The nanobody covered a patch of spermidine acetyltransferase made up of the N-terminal strand, a neighbouring strand with its turn, and the end of a helix with the loop that follows it. The patch mixed charged side chains with nonpolar ones and exposed backbone. All structures and effects described here were predicted, and none rested on a binding measurement.

Target sequence: MIRLEAITKDNFQECIYLDIEEDQKKFVAANIYSIAGAYVALTNKDFIPMIYAIYYKDIMVGFIAMSYELENGAYYYDVYRFMIDKRYQNKGYGKEALQKALEIIRTYPHGKASVVKVIYTKDNLKAKKIYESIGFKDTGSVNSDGEIIAQLHL

Starting nanobody: QVQLVESGGGLVQAGGSLRLSCAASRRFYGVEIMAWFRQAPGKEREFVAKINIGDDSTTYGDSVKGRFTISRDKGKNTVYLQMDSLKPEDTAVYYCAALYREYEGSRRYLELYWGQGTQVTVSS

Predicted starting complex, target first:
């Protein structure tokens, strides 16, 4: 059973080192950037972050970071980071975690919105397949980094 | 584990009213949101209303806004959905849902619980 668990003093170091080899821990990990960004968003009131470690039973297998924000007069939810540690990939954990996240989002925890957005690189066929299987559709737009923007209607 | 039990469904004429109740088997301690969803035959489950337990703020689906009111009894583990000005398109199974913040030792996680549903039928 997949669970979305709070980041705490007891688990945050494990979370920031997901996909990081022991000899590479001296470098800034990608998940720490998202966790720090969530703190900054709260202090600046930029967006409302929703960040969680992904667990299968007692094992941390991944990380998901989401937001609720306003753009061009419309509120939306966004998944701005989503990863499953390579040791635990190809076991369905990513799809299950996204499905659980969407069930939670459909309760509108921070307010009503019409869509959930995700981003992925055009070369990432695995992510594309997962998002399409859940019901995300490409918007035809890309962000400034050239990543494809897809969305799912709530 | 939380069990949610809906009641108050039934048959009603268009223009009429019903009041649904959802009783939780555990106190609302740890509950972030109580919500109602509905599912008509052949359709996907649709958001109806929610109430945030911390501040009692509410949100409604567009098709029910102005006609339905979600509320709760602060002294009981119960949330209500007052449904007024009912229309045949409101016919559905109505489900209560509760988003809990659960604890296992120092670990904290979100869990969404669902009731079994109660049938509401609005005749023309």
């Amino acid at each position: 059973m997949i669970r979305l668990e709070a980041i705490t003093k007891d688990n945050f170091q494990e979370c920031i080192y997901l996909d990081i080899e022991e000899d590479q821990k001296k470098f800034v990990a990608a998940n720490i950037y998202s966790i720090a960004g969530a703190y900054v968003a709260l202090t600046n009131k930029d967006f409302i972050p929703m960040i969680y470690a992904i667990y299968y039973k007692d094992i941390m297998v991944g990380f998901i970071a989401m937001s609720y924000e306003l753009e061009n007069g419309a509120y939306y939810y966004d998944v701005y980071r989503f990863m499953i540690d390579k040791r635990y990939q190809n076991k369905g954990y990513g799809k299950e975690a996204l499905q659980k996240a969407l069930e939670i989002i459909r309760t509108y925890p921070h307010g009503k919105a019409s869509v959930v957005k995700v981003i992925y690189t055009k070369d990432n066929l695995k992510a594309k397949k997962i998002y399409e299987s859940i019901g995300f559709k490409d918007t035809g737009s890309v962000n400034s980094d050239g990543e494809i923007i897809a969305q799912l209607h709530l | 584990q939380v069990q949610l039990v809906e009641s108050g469904g039934g048959l009603v004429q268009a223009g009429g009213s019903l009041r649904l109740s959802c009783a939780a088997s555990r106190r609302f301690y740890g509950v972030e949101i109580m919500a109602w969803f509905r599912q008509a035959p052949g359709k996907e489950r649709e958001f109806v209303a929610k109430i945030n337990i911390g501040d009692d703020s509410t949100t409604y689906g567009d098709s029910v806004k102005g006609r339905f009111t979600i509320s709760r009894d602060k002294g009981k583990n119960t949330v209500y959905l007052q449904m007024d000005s009912l229309k045949p398109e409101d016919t559905a199974v109505y489900y209560c849902a509760a988003l809990y913040r659960e604890y296992e030792g120092s670990r904290r996680y979100l869990e969404l619980y669902w009731g079994q549903g109660t049938q509401v039928t609005v005749s023309s």

Residues are numbered sequentially along each chain, not by an antibody scheme. At the start, the binder's CDR3 ran along target residues R3 to A6 and reached the helix at K100, E103 and I104. CDR1, CDR2 and the framework covered the target from R106 to K112. Each variant was made from the best design so far, called the working design, and compared with it. All replacements were in the binder.

The first variant combined N52F in CDR2 with L99P and E104D in CDR3, and was predicted to diminish binding greatly. Binder N52 had only grazed target P109, while binder L99 had rested on target I104 and binder E104 had formed a salt bridge with target R3. The variant could not be placed reliably on the target, so its contacts were unknown. Proline restricts the backbone, aspartate has less reach than glutamate, and phenylalanine needs more room than asparagine. Any of these could have contributed.

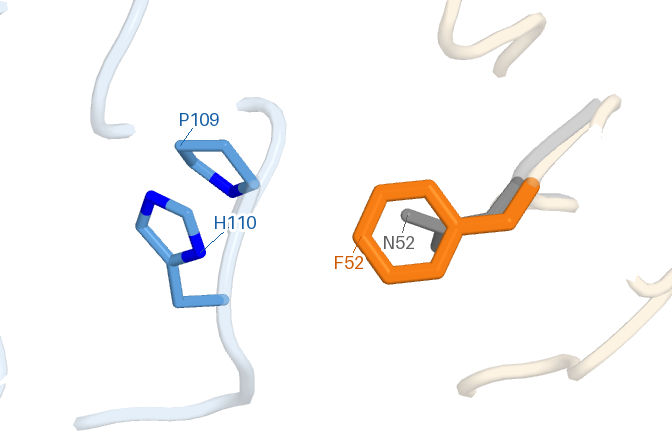
Binder N52F near target P109 and H110, laid onto the earlier design's pose, with the old side chain gray, the new one orange and target residues blue, as in all close-ups. Only one of the repeated predictions is pictured each time, with dashes for its possible hydrogen bonds; a bond that most other predictions lack is treated as absent in the text.

I33V in CDR1, together with R107K and Y109R in CDR3, was far inferior by the score. Binder I33 had touched target T107 and P109, and binder Y109 had lain against target R3 and E5, hydrogen-bonding to R3. Binder R107 had made salt bridges with target E5 and D58, leaned on target Y55 and bonded to the backbone of target K57. No dependable pose emerged. Lysine keeps the charge but lacks arginine's broad hydrogen-bonding head, and an arginine at binder position 109 might be repelled by target R3, though neither effect was isolated.

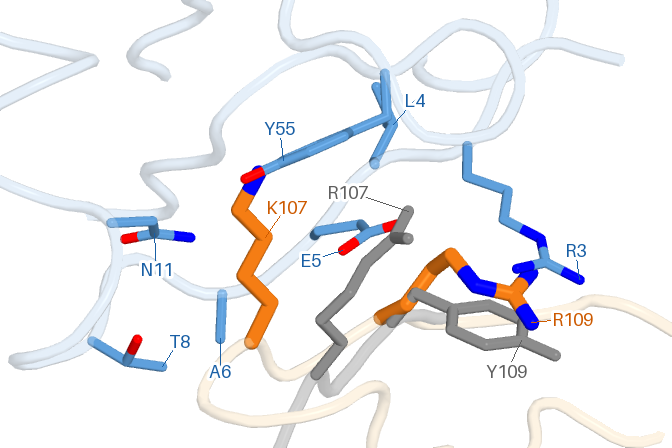
Binder R107K and Y109R, laid onto the earlier design's pose, among target residues including R3, E5 and Y55.

With F28L in CDR1, predicted binding was essentially unchanged. Neither phenylalanine nor leucine made lasting contact with the target, so the ring apparently contributed little to the interface. The starting sequence remained the working design.

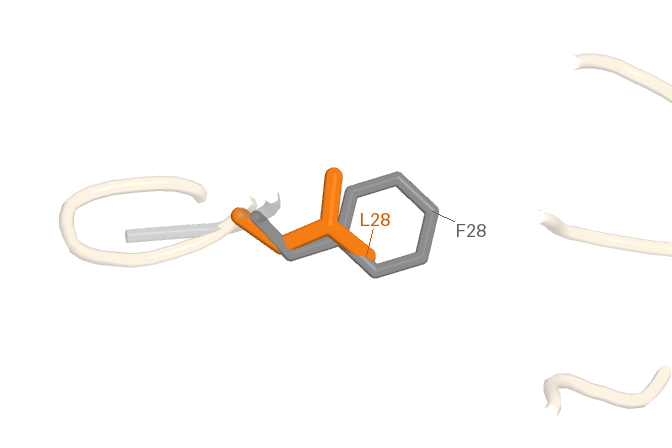
Binder F28L, with no target residue near enough to be drawn.

R107F, made alone in CDR3, was predicted to diminish binding sharply. The arginine's salt bridges to target E5 and D58 and its bond to the target K57 backbone were beyond the chemistry of a phenyl ring, and the variant found no convincing placement. A large side chain able to pack against target Y55 did not seem to be enough.

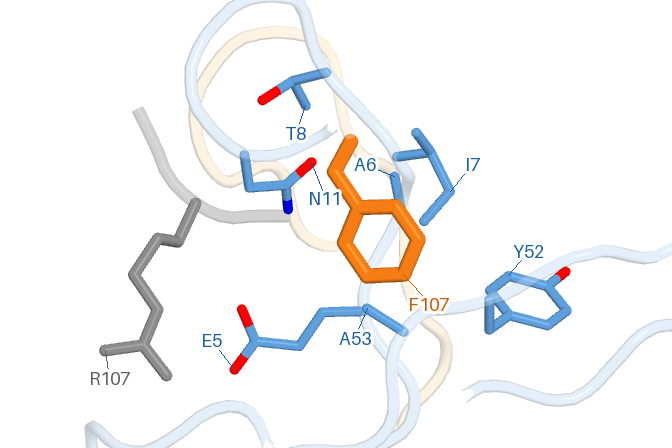
Binder R107F, laid onto the earlier design's pose, among target residues including E5, A6 and Y52.

R107A at the same position was also far inferior by the score, and its pose was again uncertain. Alanine is unlikely to crowd anything, so excess bulk could not account for both results. The likelier common cause was loss of the arginine's charged network, which appeared to outweigh any cost of lying near the positive target R3.

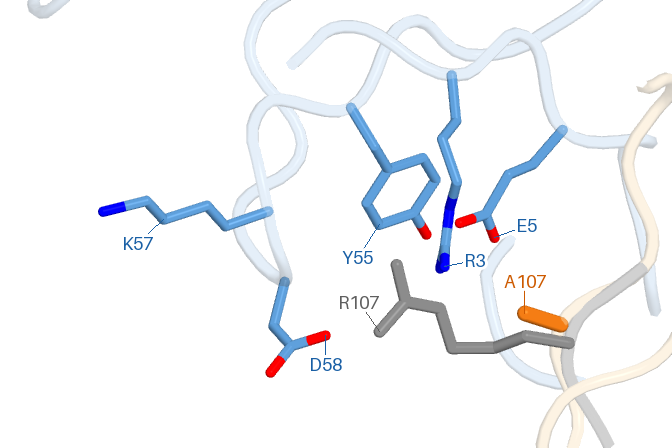
Binder R107A with target R3, E5, Y55, K57 and D58.

The CDR1 pair V31N and I33A brought a large drop in predicted binding. Binder V31 had made no persistent target contact, whereas binder I33 had packed against target T107 and P109. The variant gave no trustworthy complex. Alanine may have been too small to fill that space, but an effect of the asparagine on the loop's shape could not be excluded.

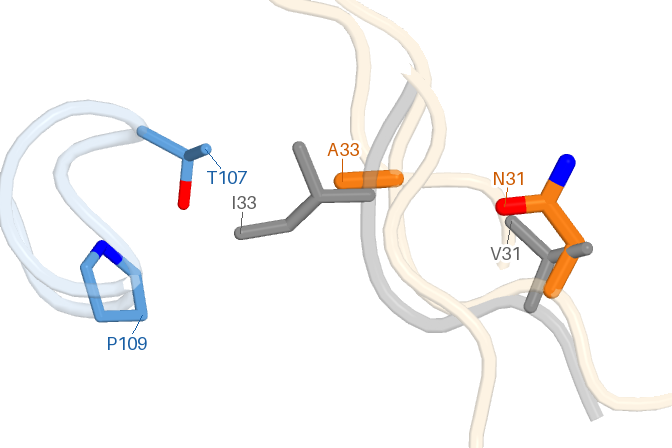
Binder I33A and V31N with target T107 and P109.

By the score, L99F in CDR3 was far inferior to the working design. Leucine had sat against I104 on the target helix, and with phenylalanine no clear binding mode was found. Both side chains are hydrophobic, which suggested that shape mattered here: the wider, rigid ring may not have fitted where the branched leucine did.

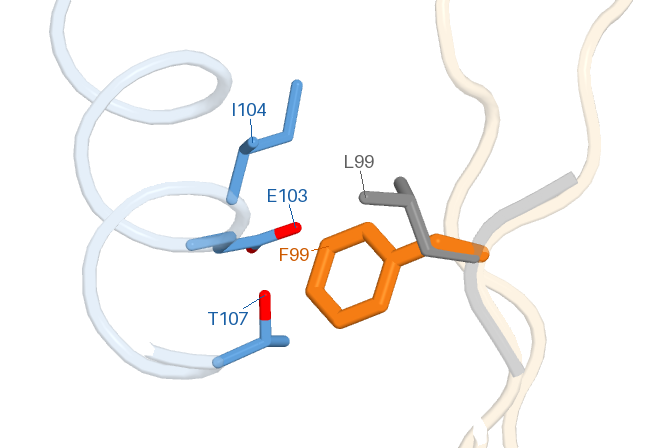
Binder L99F, laid onto the earlier design's pose, beside target E103, I104 and T107.

The next variant carried I33A in CDR1, K50Y in CDR2 and L110S in CDR3, and was predicted to diminish binding heavily. Besides trimming binder I33, it removed the lysine that had bonded to the backbone of target Y108 and the leucine that had packed on target Y52 and I104. Its position on the target was unresolved. Shrinking two nonpolar side chains plausibly cost packing, although the new tyrosine could also have been responsible. The starting sequence was still the working design.

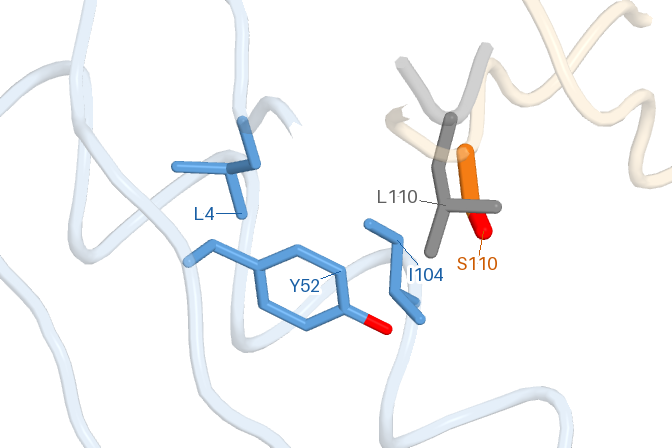
Binder L110S, laid onto the earlier design's pose, with target L4, Y52 and I104.

I33V in CDR1 with S106N in CDR3 was predicted to boost binding. Valine kept the contact with target P109 but gave up the one with target T107, and asparagine preserved the serine's hydrogen bond to target D10. The unchanged binder N52 gained a hydrogen bond to the backbone of target P109, perhaps because the smaller valine let that region settle closer. Neither replacement could be credited alone, but valine's tolerance here suggested that the earlier loss involving I33V came from R107K, Y109R or both. This variant became the working design.

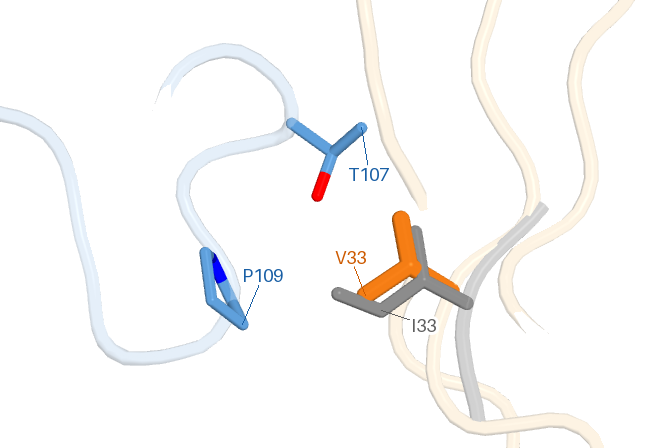
Binder I33V with target T107 and P109.

R108Q in CDR3 proved superior by the score and was carried forward. Arginine and glutamine both packed on target A6 and made the same backbone-to-backbone hydrogen bond with it, so the contacts did not explain the gain. They did suggest that this position worked largely through its main chain and had no need of a positive charge.

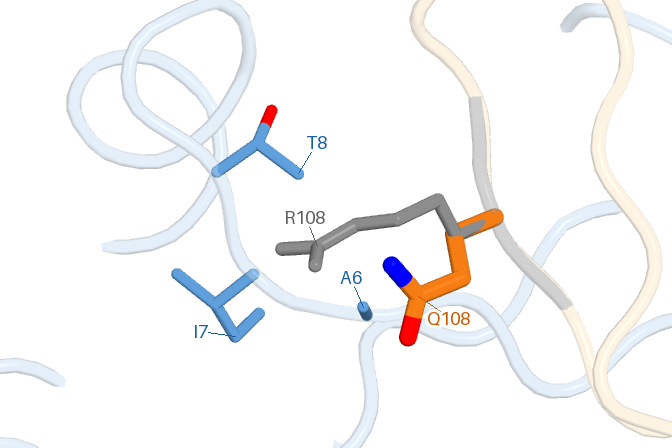
Binder R108Q with target A6, I7 and T8.

K50N in CDR2, combined with N106K and L110W in CDR3, was predicted to boost binding further. Binder K50 had rested on target Y108 and bonded to its backbone. Asparagine gave up that packing but hydrogen-bonded to the backbone of both target T107 and Y108, a role that suits a short amide. Binder K106 lost the hydrogen bond to target D10 and only brushed target T8 and D10. Binder W110 retained the backbone pairing with target L4 and the contact with target Y52, and its broad ring lay on target E5 and A6 instead of I104. The added hydrogen bond and wider packing were both plausible sources of the gain, but were not tested separately. All three replacements entered the working design.

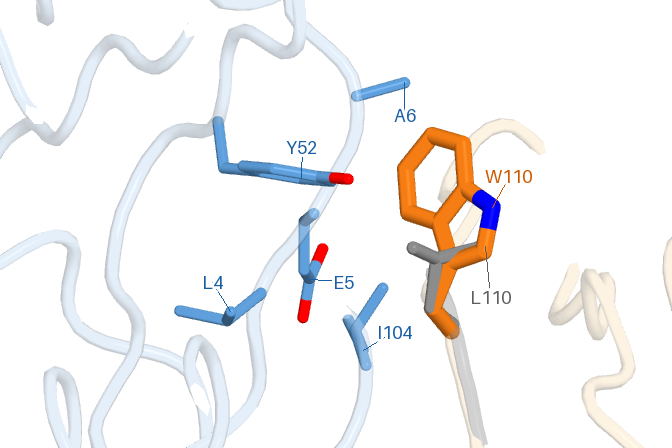
Binder L110W with target L4, E5, A6, Y52 and I104.

E104I in CDR3 was inferior by the score. Glutamate had formed a salt bridge with target R3, whereas isoleucine scarcely reached that residue. Binder Y109 also lost its hydrogen bond to target R3, suggesting that the glutamate had held the arginine in place for a second partner.

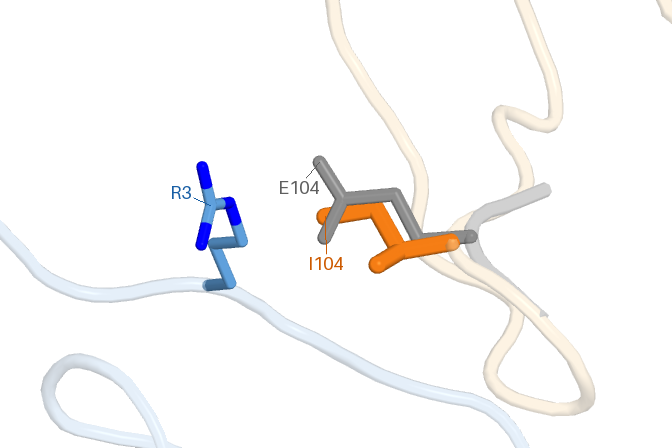
Binder E104I with target R3.

E104W was likewise predicted to diminish binding. Tryptophan made no consistent target contact, and the bond between binder Y109 and target R3 again disappeared. Binder R107 was no longer close to the like charge of target R3, but any relief did not make up for the losses. Two differently shaped nonpolar residues thus pointed to the value of the acid.

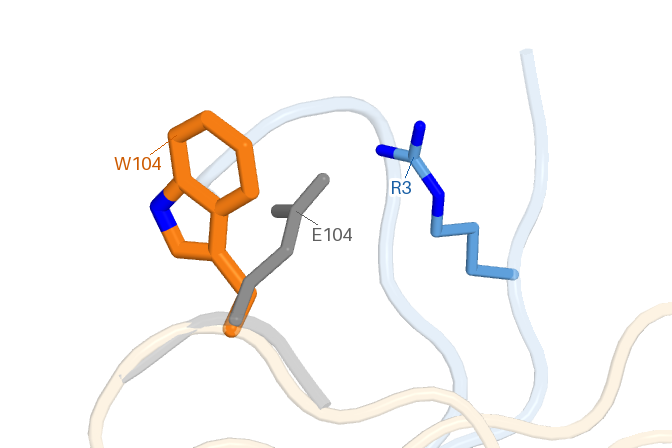
Binder E104W with target R3.

Pairing E104Y with R107M in CDR3 gave a variant that was far inferior by the score and had no credible pose. It removed the binder's charged partners for target R3, E5 and D58 at once. Methionine is long and flexible like arginine but cannot form salt bridges. The result agreed with the single replacements at both positions, although the share of each was unknown.

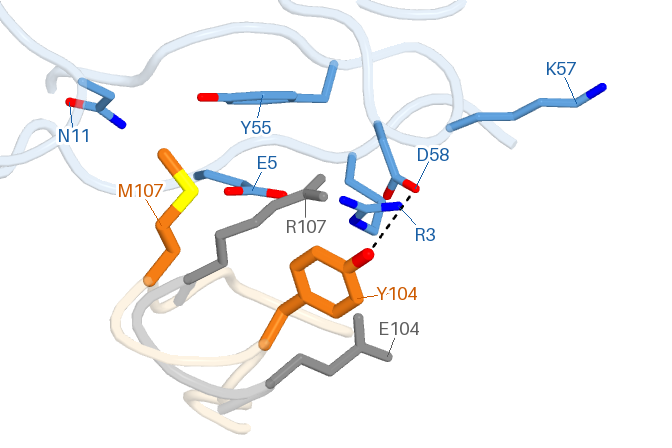
Binder R107M and E104Y among target residues including R3, E5, Y55 and D58.

T59S in CDR2 left the score about level. Threonine had packed on target K112, while serine, one methyl group smaller, only skimmed target G111 and K112. That packing seemed to count for little, and the working design kept its threonine.

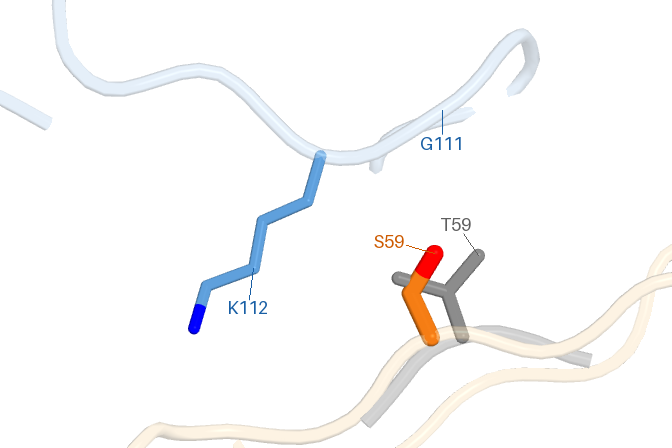
Binder T59S with target G111 and K112.

The best design overall carried I33V, K50N, S106K, R108Q and L110W relative to the start. It was far superior to the starting nanobody by the score, and its interface was predicted with confidence.

Final nanobody: QVQLVESGGGLVQAGGSLRLSCAASRRFYGVEVMAWFRQAPGKEREFVANINIGDDSTTYGDSVKGRFTISRDKGKNTVYLQMDSLKPEDTAVYYCAALYREYEGKRQYWELYWGQGTQVTVSS

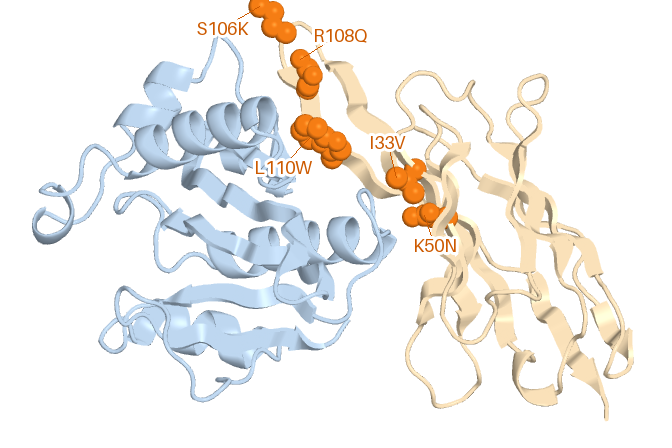
The final complex, with the target pale blue, the binder pale orange and side chains that differ from the start as orange spheres.

For this target, the predictions favored a CDR3 that paired its backbone with target L4 and A6 and matched the charges around that strand. Binder position 107 called for arginine, facing target E5, D58, Y55 and the K57 backbone. Position 104 called for glutamate, which held target R3 together with binder Y109. Position 99 favored leucine against target I104, and position 108 favored glutamine over arginine.

With support only from combined replacements, the predictions also favored tryptophan at binder position 110, asparagine at 50 for the backbone at the target helix end, and valine at 33 against target P109. Binder F37, F47 and L112 packed around that helix end and binder D62 formed a salt bridge with target K112, but these were never varied. Binder positions 28 and 59 tolerated modest trimming. The predictions argued against uncharged residues at binder positions 104 and 107 and phenylalanine at 99, and, less certainly, against very small side chains at 33 and 110.